# Designing a Minibinder Against an NlpC/P60 Family Protein

The target is an NlpC/P60 family protein from Bacillus.

Target sequence: MKKYEGKPYKYGGNSPKTGFDCSGLMQWGYGTQGIKLPRTAQDQYNKTTRVEKKALQPGDLVFFKGTVAGKSGITHVGMYIGNNKFYSASNSGVGEASLDSTYWSKYIAGYGRIK

Starting minibinder: SKKERKTAIKVMIRMFMADLDVNFPKKSKVEMRLKIAFDLVKEFADDPEVLADLKKERKEVTKELKKAKDEKERKKVKEKMKKIFKKIIKILKQ

Predicted structure:
């Protein structure tokens, strides 16, 4: 059984009560500080300022493409939390993963900073 | 800027707190998240006594987490962890 093939994220959620998809978690998190992010991962990529990996700081966004079969563009987003790790909501739930993991490293599409 | 860094760290901490509210993360994840938050706030705390108190609270909560045997005890530890996160957010708000 393929774990990630074509499945939508949980509920399309953007709150702790309903659960989160990847971009909804970022939207909610920055929303707690009065910063309004767009709803989709692609729009979050477009709105944020590009950052190189060497300049990453906790809170910067990490963007991925190719993690959803048949979809082009940005398909996943997380938050860099230091120590080469990011925090995101995925089909496996909310949690941390390494930027160097064998799965995620293949799909990194870039980094972004909110102004 | 220093303000933008504080804001980003507060966002991260709010995400960690939200996960605590809806899940019981594994002990290793909670310990890691508390350490990350503590290490980041050190750049912004002026009072070494505040840092010492936070460090003590973090270590005590970590010990209590390792000893928690049932859901009731884990829930009490969860509330203490949230208090630590809230104290860190308060430091970052100044």
């Amino acid at each position: 059984m393929k774990k990630y093939e074509g499945k939508p994220y949980k509920y399309g959620g953007n709150s702790p009560k309903t659960g989160f998809d990847c971009s909804g978690l970022m939207q909610w998190g920055y929303g707690t500080q009065g910063i309004k992010l767009p709803r989709t991962a692609q729009d979050q990529y477009n709105k944020t300022t590009r950052v190189e990996k060497k300049a990453l700081q906790p809170g910067d966004l990490v963007f991925f493409k190719g993690t959803v079969a048949g979809k082009s563009g940005i398909t996943h987003v997380g938050m860099y939390i230091g120590n080469n790790k990011f925090y995101s909501a995925s089909n496996s739930g909310v949690g941390e993963a390494s930027l160097d993991s064998t799965y995620w490293s293949k799909y990194i599409a870039g980094y972004g900073r909110i102004k | 800027s220093k303000k933008e860094r504080k804001t980003a760290i507060k966002v991260m901490i709010r995400m960690f707190m939200a996960d605590l509210d809806v899940n019981f993360p594994k002990k290793s994840k909670v310990e890691m998240r508390l350490k990350i938050a503590f290490d980041l706030v050190k750049e912004f705390a002026d009072d070494p006594e505040v840092l010492a108190d936070l460090k003590k609270e973090r270590k005590e909560v970590t010990k209590e987490l390792k000893k928690a045997k049932d859901e009731k005890e884990r829930k009490k530890v969860k509330e203490k962890m949230k208090k630590i996160f809230k104290k860190i957010i308060k430091i970052l708000k100044q």

Structures and outcomes here are computed, not measured: each reported effect rests on how a structure prediction model scores the interface, and whether any of these designs really binds is unknown.

## Helix 1 and helix 2 on the target's strands

The first mutant combines F16M on helix 1 with R33G on helix 2. In the starting design, which serves as the first template, F16 lies against the target's I81 and Y87, while R33 forms a salt bridge with the target's E96. With the template as the baseline, F16M plus R33G is predicted to lower affinity for the target by a wide margin, so the template stays. The model finds no placement it trusts, leaving no new contacts to read. A likely factor is R33G, since glycine has no side chain with which to answer the acid.

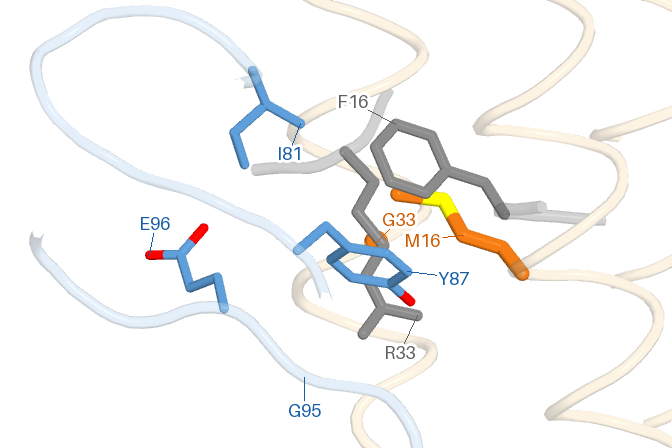
F16M and R33G, with the old side chains in gray, the new ones in orange and the target's I81, Y87, G95 and E96 in blue. Each close-up shows one of several predicted models, with close polar atoms joined by dashes; the text follows the consensus of the predictions, so the two can differ.

The second mutant carries M15W and K29H. M15 sits mid-helix 1 among the target's L25, M26, G29, M79 and Y87, a largely hydrophobic group. K29, on helix 2, makes only faint contact with the target's G95 and E96. Following these two replacements, the target is expected to be bound far worse than by the template, which is kept. Again the model offers no reliable placement. Tryptophan is much bulkier than methionine, so crowding at position 15 is a plausible cause, though K29H came along with it.

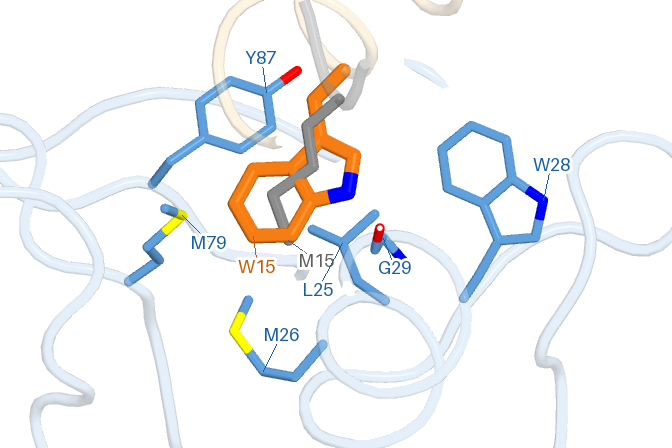
M15W beside the target's L25, M26, W28, G29, M79 and Y87.

Next come M12F and A18V, both on helix 1. M12 rests on the target's I81, and the small A18 sits against the target's W28. When both replacements are applied, predicted contact with the target should weaken greatly, and the template carries on unchanged. Both new residues are hydrophobic, so lost greasiness is not the explanation. With no dependable placement to inspect, the cause stays open.

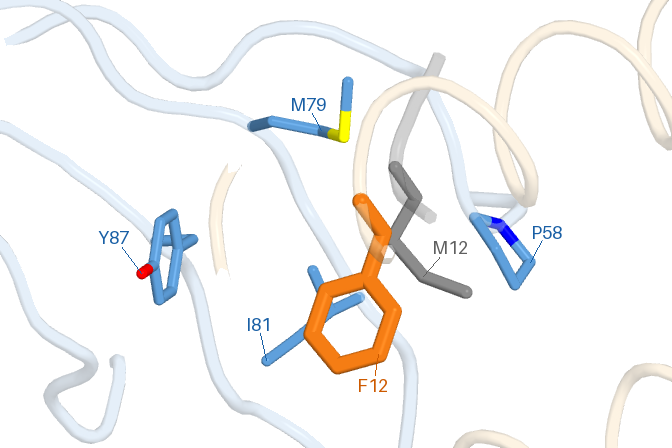
M12F beside the target's P58, M79, I81 and Y87.

## Helix 2 near K85 and E96

This mutant brings A8G on helix 1 and M32R on helix 2. A8 grazes the target's Y30, P58 and G59. M32 lies over the target's K85 and E96, an oily side chain beside two charged ones. The mutant binds the target better, probably, according to the model, and it becomes the new template.

G8 keeps the same light contacts. R32 reaches the target's N83 and K85 and forms a salt bridge with E96, at the price of sitting near K85, which is also positive. Elsewhere, D19 gains a hydrogen bond to the target's Y87. The new salt bridge probably helps, but A8G was not tested apart from it.

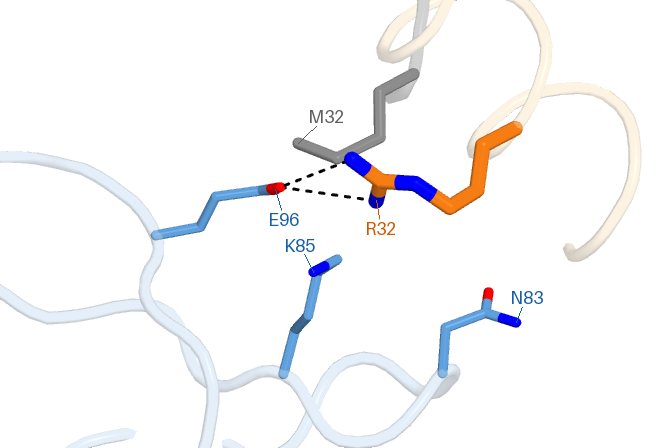
M32R beside the target's N83, K85 and E96.

Now N23Y, near the end of helix 1, is paired with R33H on helix 2. N23 only brushes the target's V94, and R33 holds its salt bridge with E96. In this mutant, the binder's predicted hold on the target is much weaker, and the template is retained.

Y23 settles against the target's K7, and H33 keeps a hydrogen bond to E96. Nearby, R32 loses its contacts with N83 and K85. Histidine carries less positive charge than arginine at neutral pH, which may be part of the reason; the share owed to N23Y is unclear.

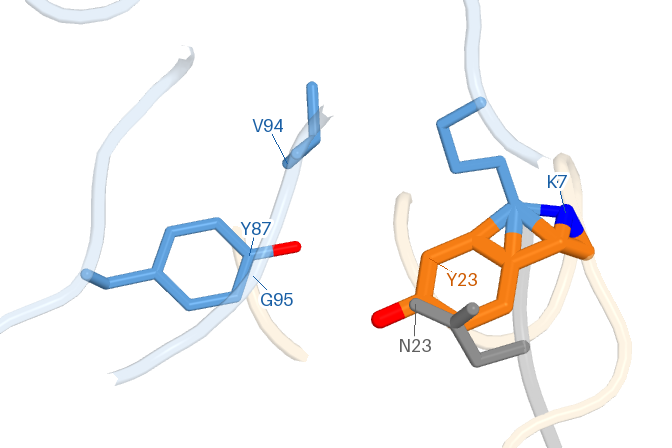
N23Y beside the target's K7, Y87, V94 and G95.

N23Y returns in the following mutant, this time with V22E, its neighbor on helix 1. V22 has no lasting contact with the target in this template, and N23 has its light touch on V94. With the template as the baseline, the pair is predicted to lower affinity for the target, and it is not carried forward.

E22 comes only loosely near the target's K7, and Y23 finds no stable partner. Other contacts are traded: R5 gains Q57 and F16 gains Y87, while M12 loses P58 and R32 loses N83. That mixed exchange doesn't clearly explain the drop.

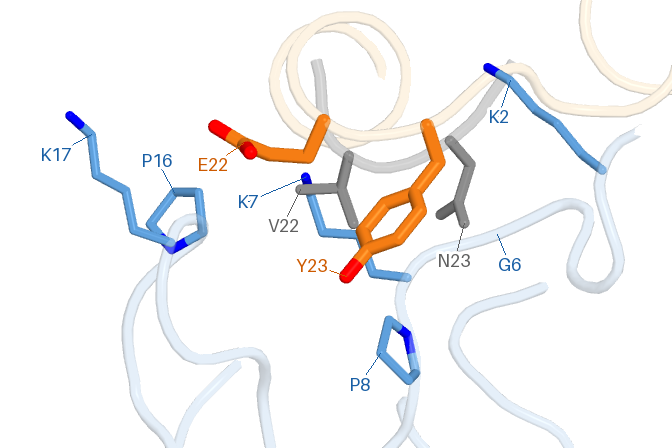
V22E and N23Y beside the target's K2, G6, K7, P8, P16 and K17, with the old binder laid onto the new pose.

## From N83 to V94

This mutant holds I36T on helix 2 and A52K on helix 3. I36 leans on the target's G82, while A52 has no lasting contact with the target. Following these replacements, the target is expected to be bound better than by the template, so both are carried forward.

T36 now forms a hydrogen bond to the target's N83, and K52 still makes no lasting contact. R5 also comes to rest on the target's Q57. A polar side chain suits a polar neighbor, so T36 is the likelier contributor, though the two replacements were never separated.

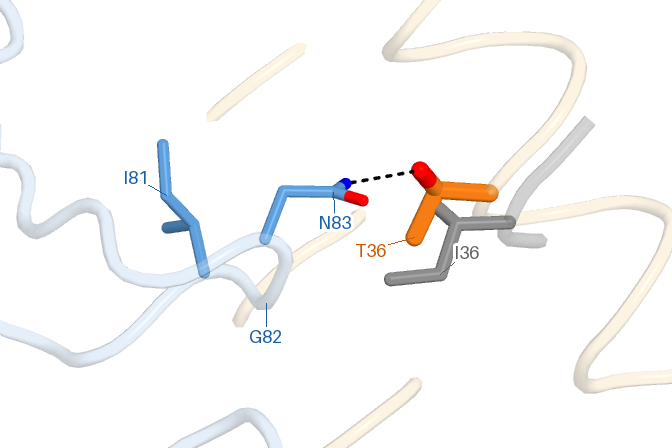
I36T beside the target's I81, G82 and N83.

V22E and N23Y are now tried together on this newer template. Here V22 lightly meets the target's Y4, K7 and P8, and N23 makes a hydrogen bond to the backbone of V94. When the pair is applied, predicted contact with the target should weaken, and the template remains as it was.

E22 loses its light contacts, and Y23 moves onto the target's G6. The hydrogen bond to V94 is gone, which probably accounts for some of the loss.

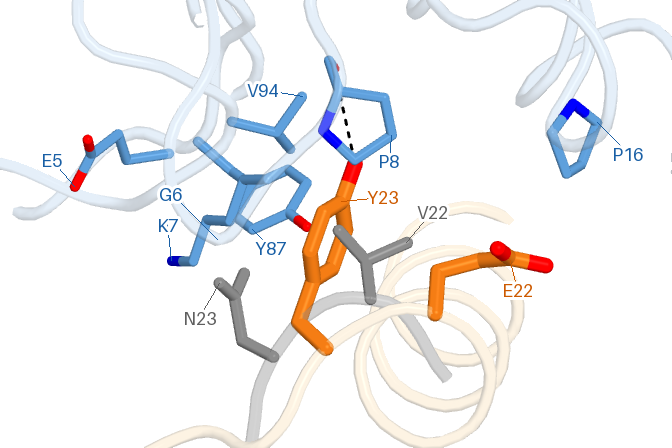
N23Y and V22E beside the target's E5, G6, K7, P8, P16, Y87 and V94.

The next mutant changes two neighboring arginines on helix 2, with R32E and R33T. R32 touches the target's N83 and K85 and bridges to E96, despite its closeness to positive K85. R33 makes its own salt bridge with E96. The mutant binds the target much worse, probably, in the model's estimate, and the template stands.

E32 gains a salt bridge with K85 but now faces E96, negative against negative. T33 has no stable contact. Two salt bridges with E96 are exchanged for one with K85 and a likely repulsion, which fits the large loss.

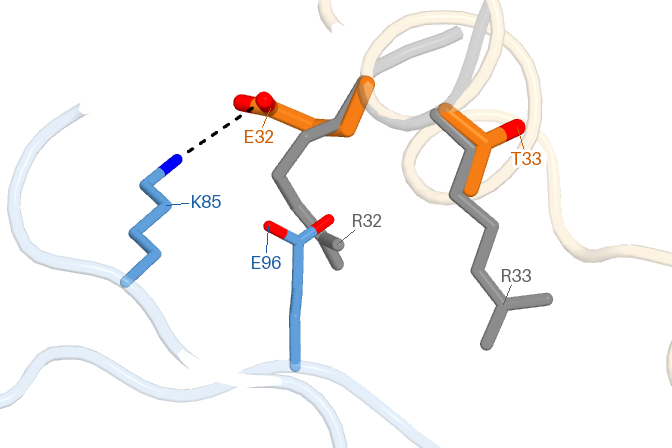
R32E and R33T beside the target's K85 and E96, with the old binder laid onto the new pose.

## Helix 1 around P58

I9S and M12R both fall on helix 1. I9 makes slight contact with the target's P58, and M12 sits on P58 and I81. In this mutant, the binder's modelled hold on the target is far weaker, so neither replacement is kept.

No trustworthy placement emerges, so new contacts can't be described. Putting a charged arginine where methionine met two hydrophobic residues is a reasonable suspect, but I9S may matter too.

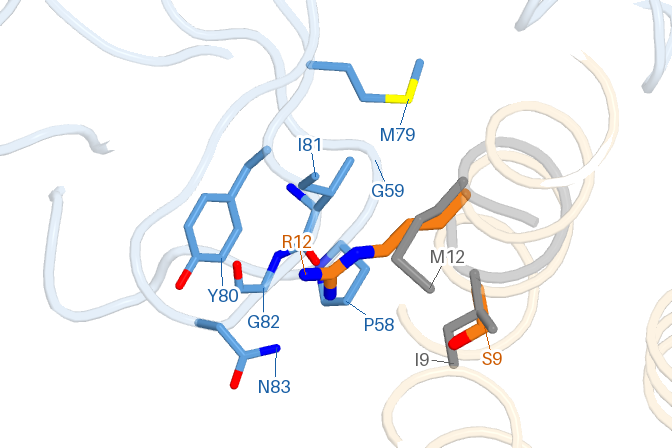
M12R and I9S, with the variant laid onto the earlier design's pose, beside the target's P58, G59, M79, Y80, I81, G82 and N83.

Position 9 changes again in a mutant with I9W, joined by R32N on helix 2. I9 still meets P58 only lightly; R32 still contacts N83 and K85 and bridges to E96. With the template as the baseline, the two replacements are predicted to lower affinity for the target sharply, and the template is unchanged.

W9 makes fuller contact with P58, but N32 has just a weak touch on N83. Asparagine carries no charge, so the salt bridge with E96 disappears, and the gain at P58 evidently doesn't make up for whatever is lost.

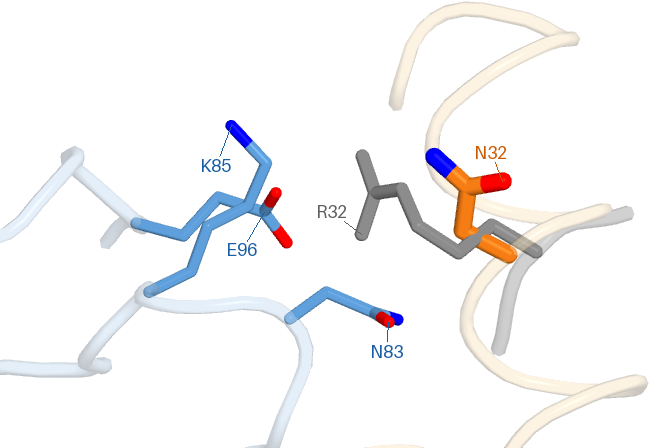
R32N beside the target's N83, K85 and E96.

I9T and D21Q, both on helix 1, form the following mutant. I9 has the same slight contact with P58, and D21 passes close to the target's K2 and Y4 without settling on them. Following these replacements, the target is expected to be bound far worse than by the template, which is kept.

T9 retains the light contact with P58, while Q21 loses its faint ones. These are small changes beside a large predicted loss, and the contacts don't explain it.

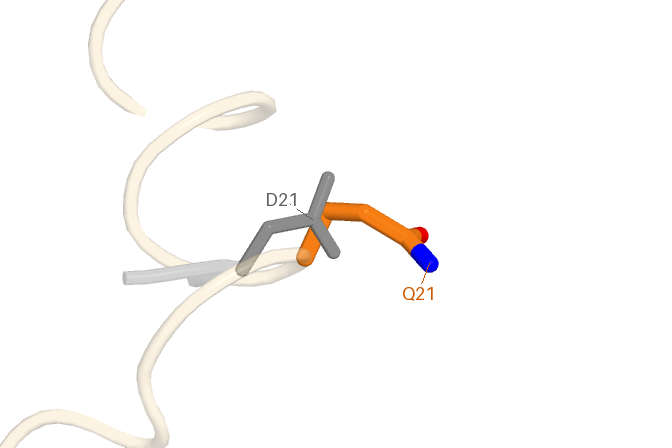
D21Q, with no target residue close enough to be drawn.

## Around Y87 and W28

This mutant includes R5Q, near the start of helix 1, and D19N, farther along. R5 lies on the target's Q57. D19 hydrogen-bonds to the target's Y87 and rests against it. When both replacements are applied, predicted contact with the target should weaken greatly, and the template holds.

Q5 keeps its contact with Q57, but N19 retains only a trace of contact with Y87. The weakened link to Y87 is a likely cause, although R5Q also removes a charge.

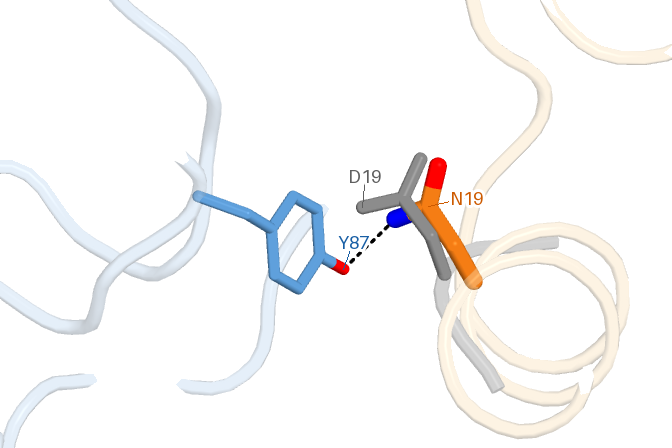
D19N beside the target's Y87.

A18M on helix 1 is combined with F24G in the loop that follows. A18 is a small residue against the target's W28, and F24 has no lasting contact with the target. The mutant binds the target better, probably, by the model's reckoning, and it becomes the new template.

M18 still meets W28 and adds F20 and Y87, while G24 remains without a stable contact. The longer hydrophobic side chain covers more of this aromatic patch, which likely helps. Any effect of F24G can't be separated from it.

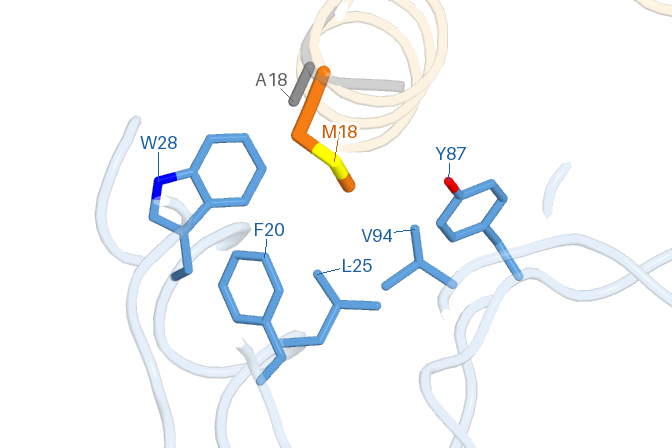
A18M beside the target's F20, L25, W28, Y87 and V94.

## The start of helix 1, and Y87 again

E4D and R5K sit side by side at the start of helix 1. E4 skims the target's R113, I114 and K115, and R5 lies on Q57. In this mutant, the binder's predicted hold on the target is about the same, and the template is left in place.

D4 keeps light contact with I114 and K115, K5 stays on Q57, and I9 now sits more firmly on P58. Both replacements preserve charge, which may be why so little changes.

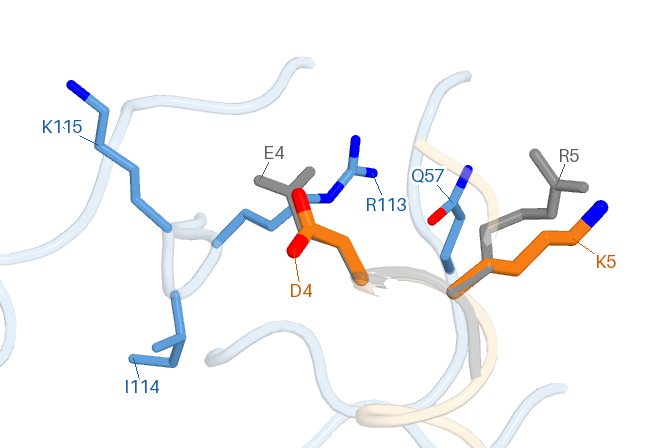
E4D and R5K beside the target's Q57, R113, I114 and K115.

The next mutant joins D19S on helix 1 to R33Q on helix 2. D19 has its hydrogen bond and close contact with Y87, and R33 has its salt bridge with E96. With the template as the baseline, the pair is predicted to lower affinity for the target by a large amount, and it is dropped.

S19 keeps both the hydrogen bond and the contact with Y87, and Q33 keeps a hydrogen bond to E96. However, M15 loses W28, M18 loses Y87 and V22 loses V94. Both replacements remove a charge, and the lost salt bridge at E96 is a likely part of the cost.

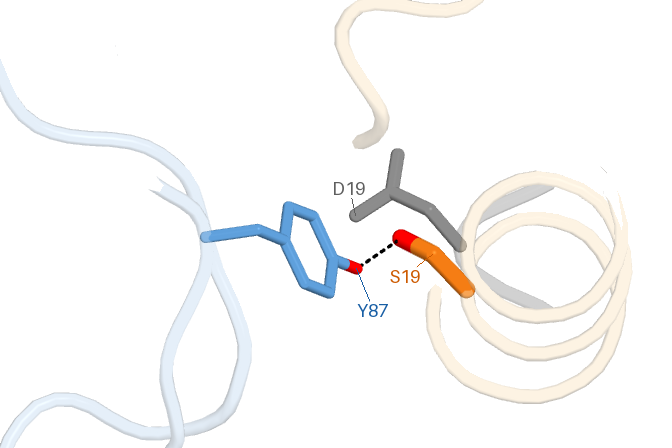
D19S beside the target's Y87.

V11A on helix 1 is tested with K78R on helix 4. V11 touches the target's G29, Y30, Q33 and M79. K78 lies near the target's K3, positive beside positive. Following these replacements, the target is expected to be bound about as well as by the template, which stays.

A11 still reaches Y30 and M79 but gives up G29 and Q33. R78 has no stable contact. The smaller alanine seems to keep enough of the hydrophobic contact, unless K78R offsets a small loss.

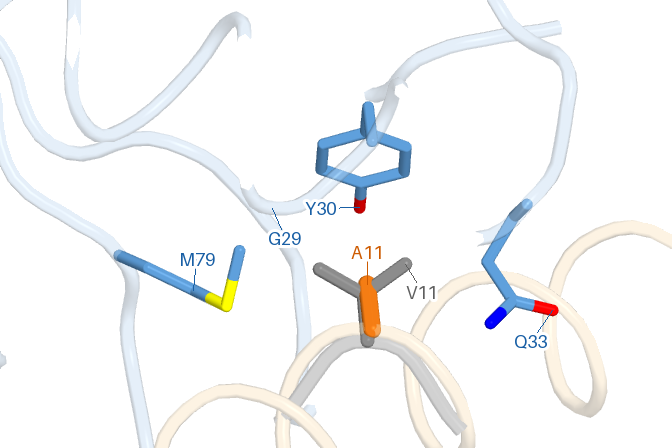
V11A beside the target's G29, Y30, Q33 and M79.

V11A appears again, now with E4L. V11 has the same four neighbors, and E4 still skims R113, I114 and K115. When both replacements are applied, predicted contact with the target should persist about unchanged, and neither is carried forward.

L4 settles on I114 and K115, and T7 gains I114. A11 again keeps only Y30 and M79, and R5 loses Q57. Gains at one end of the helix may balance the losses, so the result doesn't show that either replacement is neutral alone.

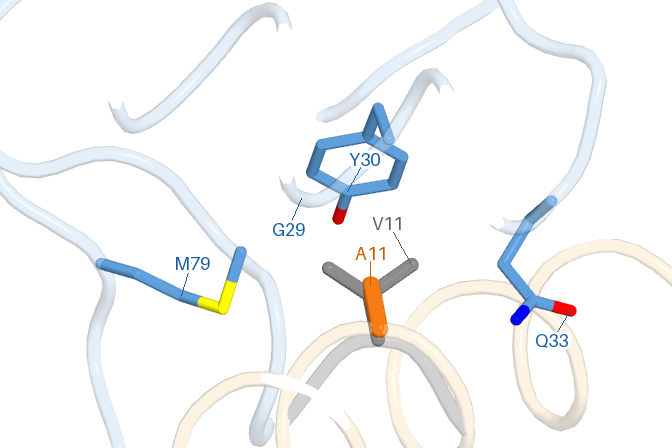
V11A beside the target's G29, Y30, Q33 and M79.

## The best design, and what this target wants

The best design is the template with A8G, A18M, F24G, M32R, I36T and A52K. It is predicted to bind far better than the starting minibinder.

Final minibinder: SKKERKTGIKVMIRMFMMDLDVNGPKKSKVERRLKTAFDLVKEFADDPEVLKDLKKERKEVTKELKKAKDEKERKKVKEKMKKIFKKIIKILKQ

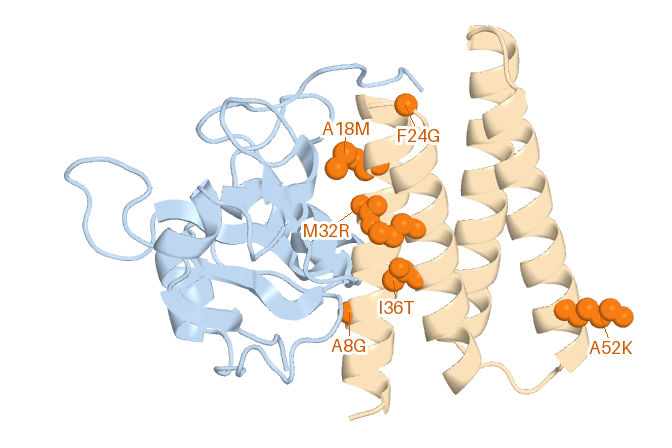
The whole final complex, with the target in pale blue, the binder in pale orange and the side chains that differ from the start as orange spheres.

Every mutant changed two residues at once, so these lessons describe what the predictions favor, not proven effects of single residues.

Along helix 1, they favor hydrophobic side chains of the right size. M12 covers P58 and I81, M15 meets L25, W28, M79 and Y87, F16 rests on I81, and M18 spans F20, W28 and Y87. Greasiness alone isn't enough: M12F with A18V, and M15W with K29H, both came with large predicted losses. I9 deserves caution as well, since serine, threonine and tryptophan there all appeared in much weaker mutants, always with a partner.

On helix 2, the target's E96 calls for positive charge. R32 and R33 both bridge to it, and every mutant that replaced either one was predicted to be far worse, though never with that change alone. An acid at position 32 is especially doubtful because it faces E96. Nearby, a small polar residue such as T36 suits N83.

Polar contacts also matter toward the end of helix 1. D19 pairs with Y87, and N23 hydrogen-bonds to the backbone of V94. Keep both: asparagine or serine at 19, and tyrosine at 23, appeared only in weaker mutants.

There seems to be more freedom at positions 4 and 11, and for lysine in place of arginine at position 5. That makes them reasonable places to vary the sequence while leaving the E96 bridges and the hydrophobic face of helix 1 intact.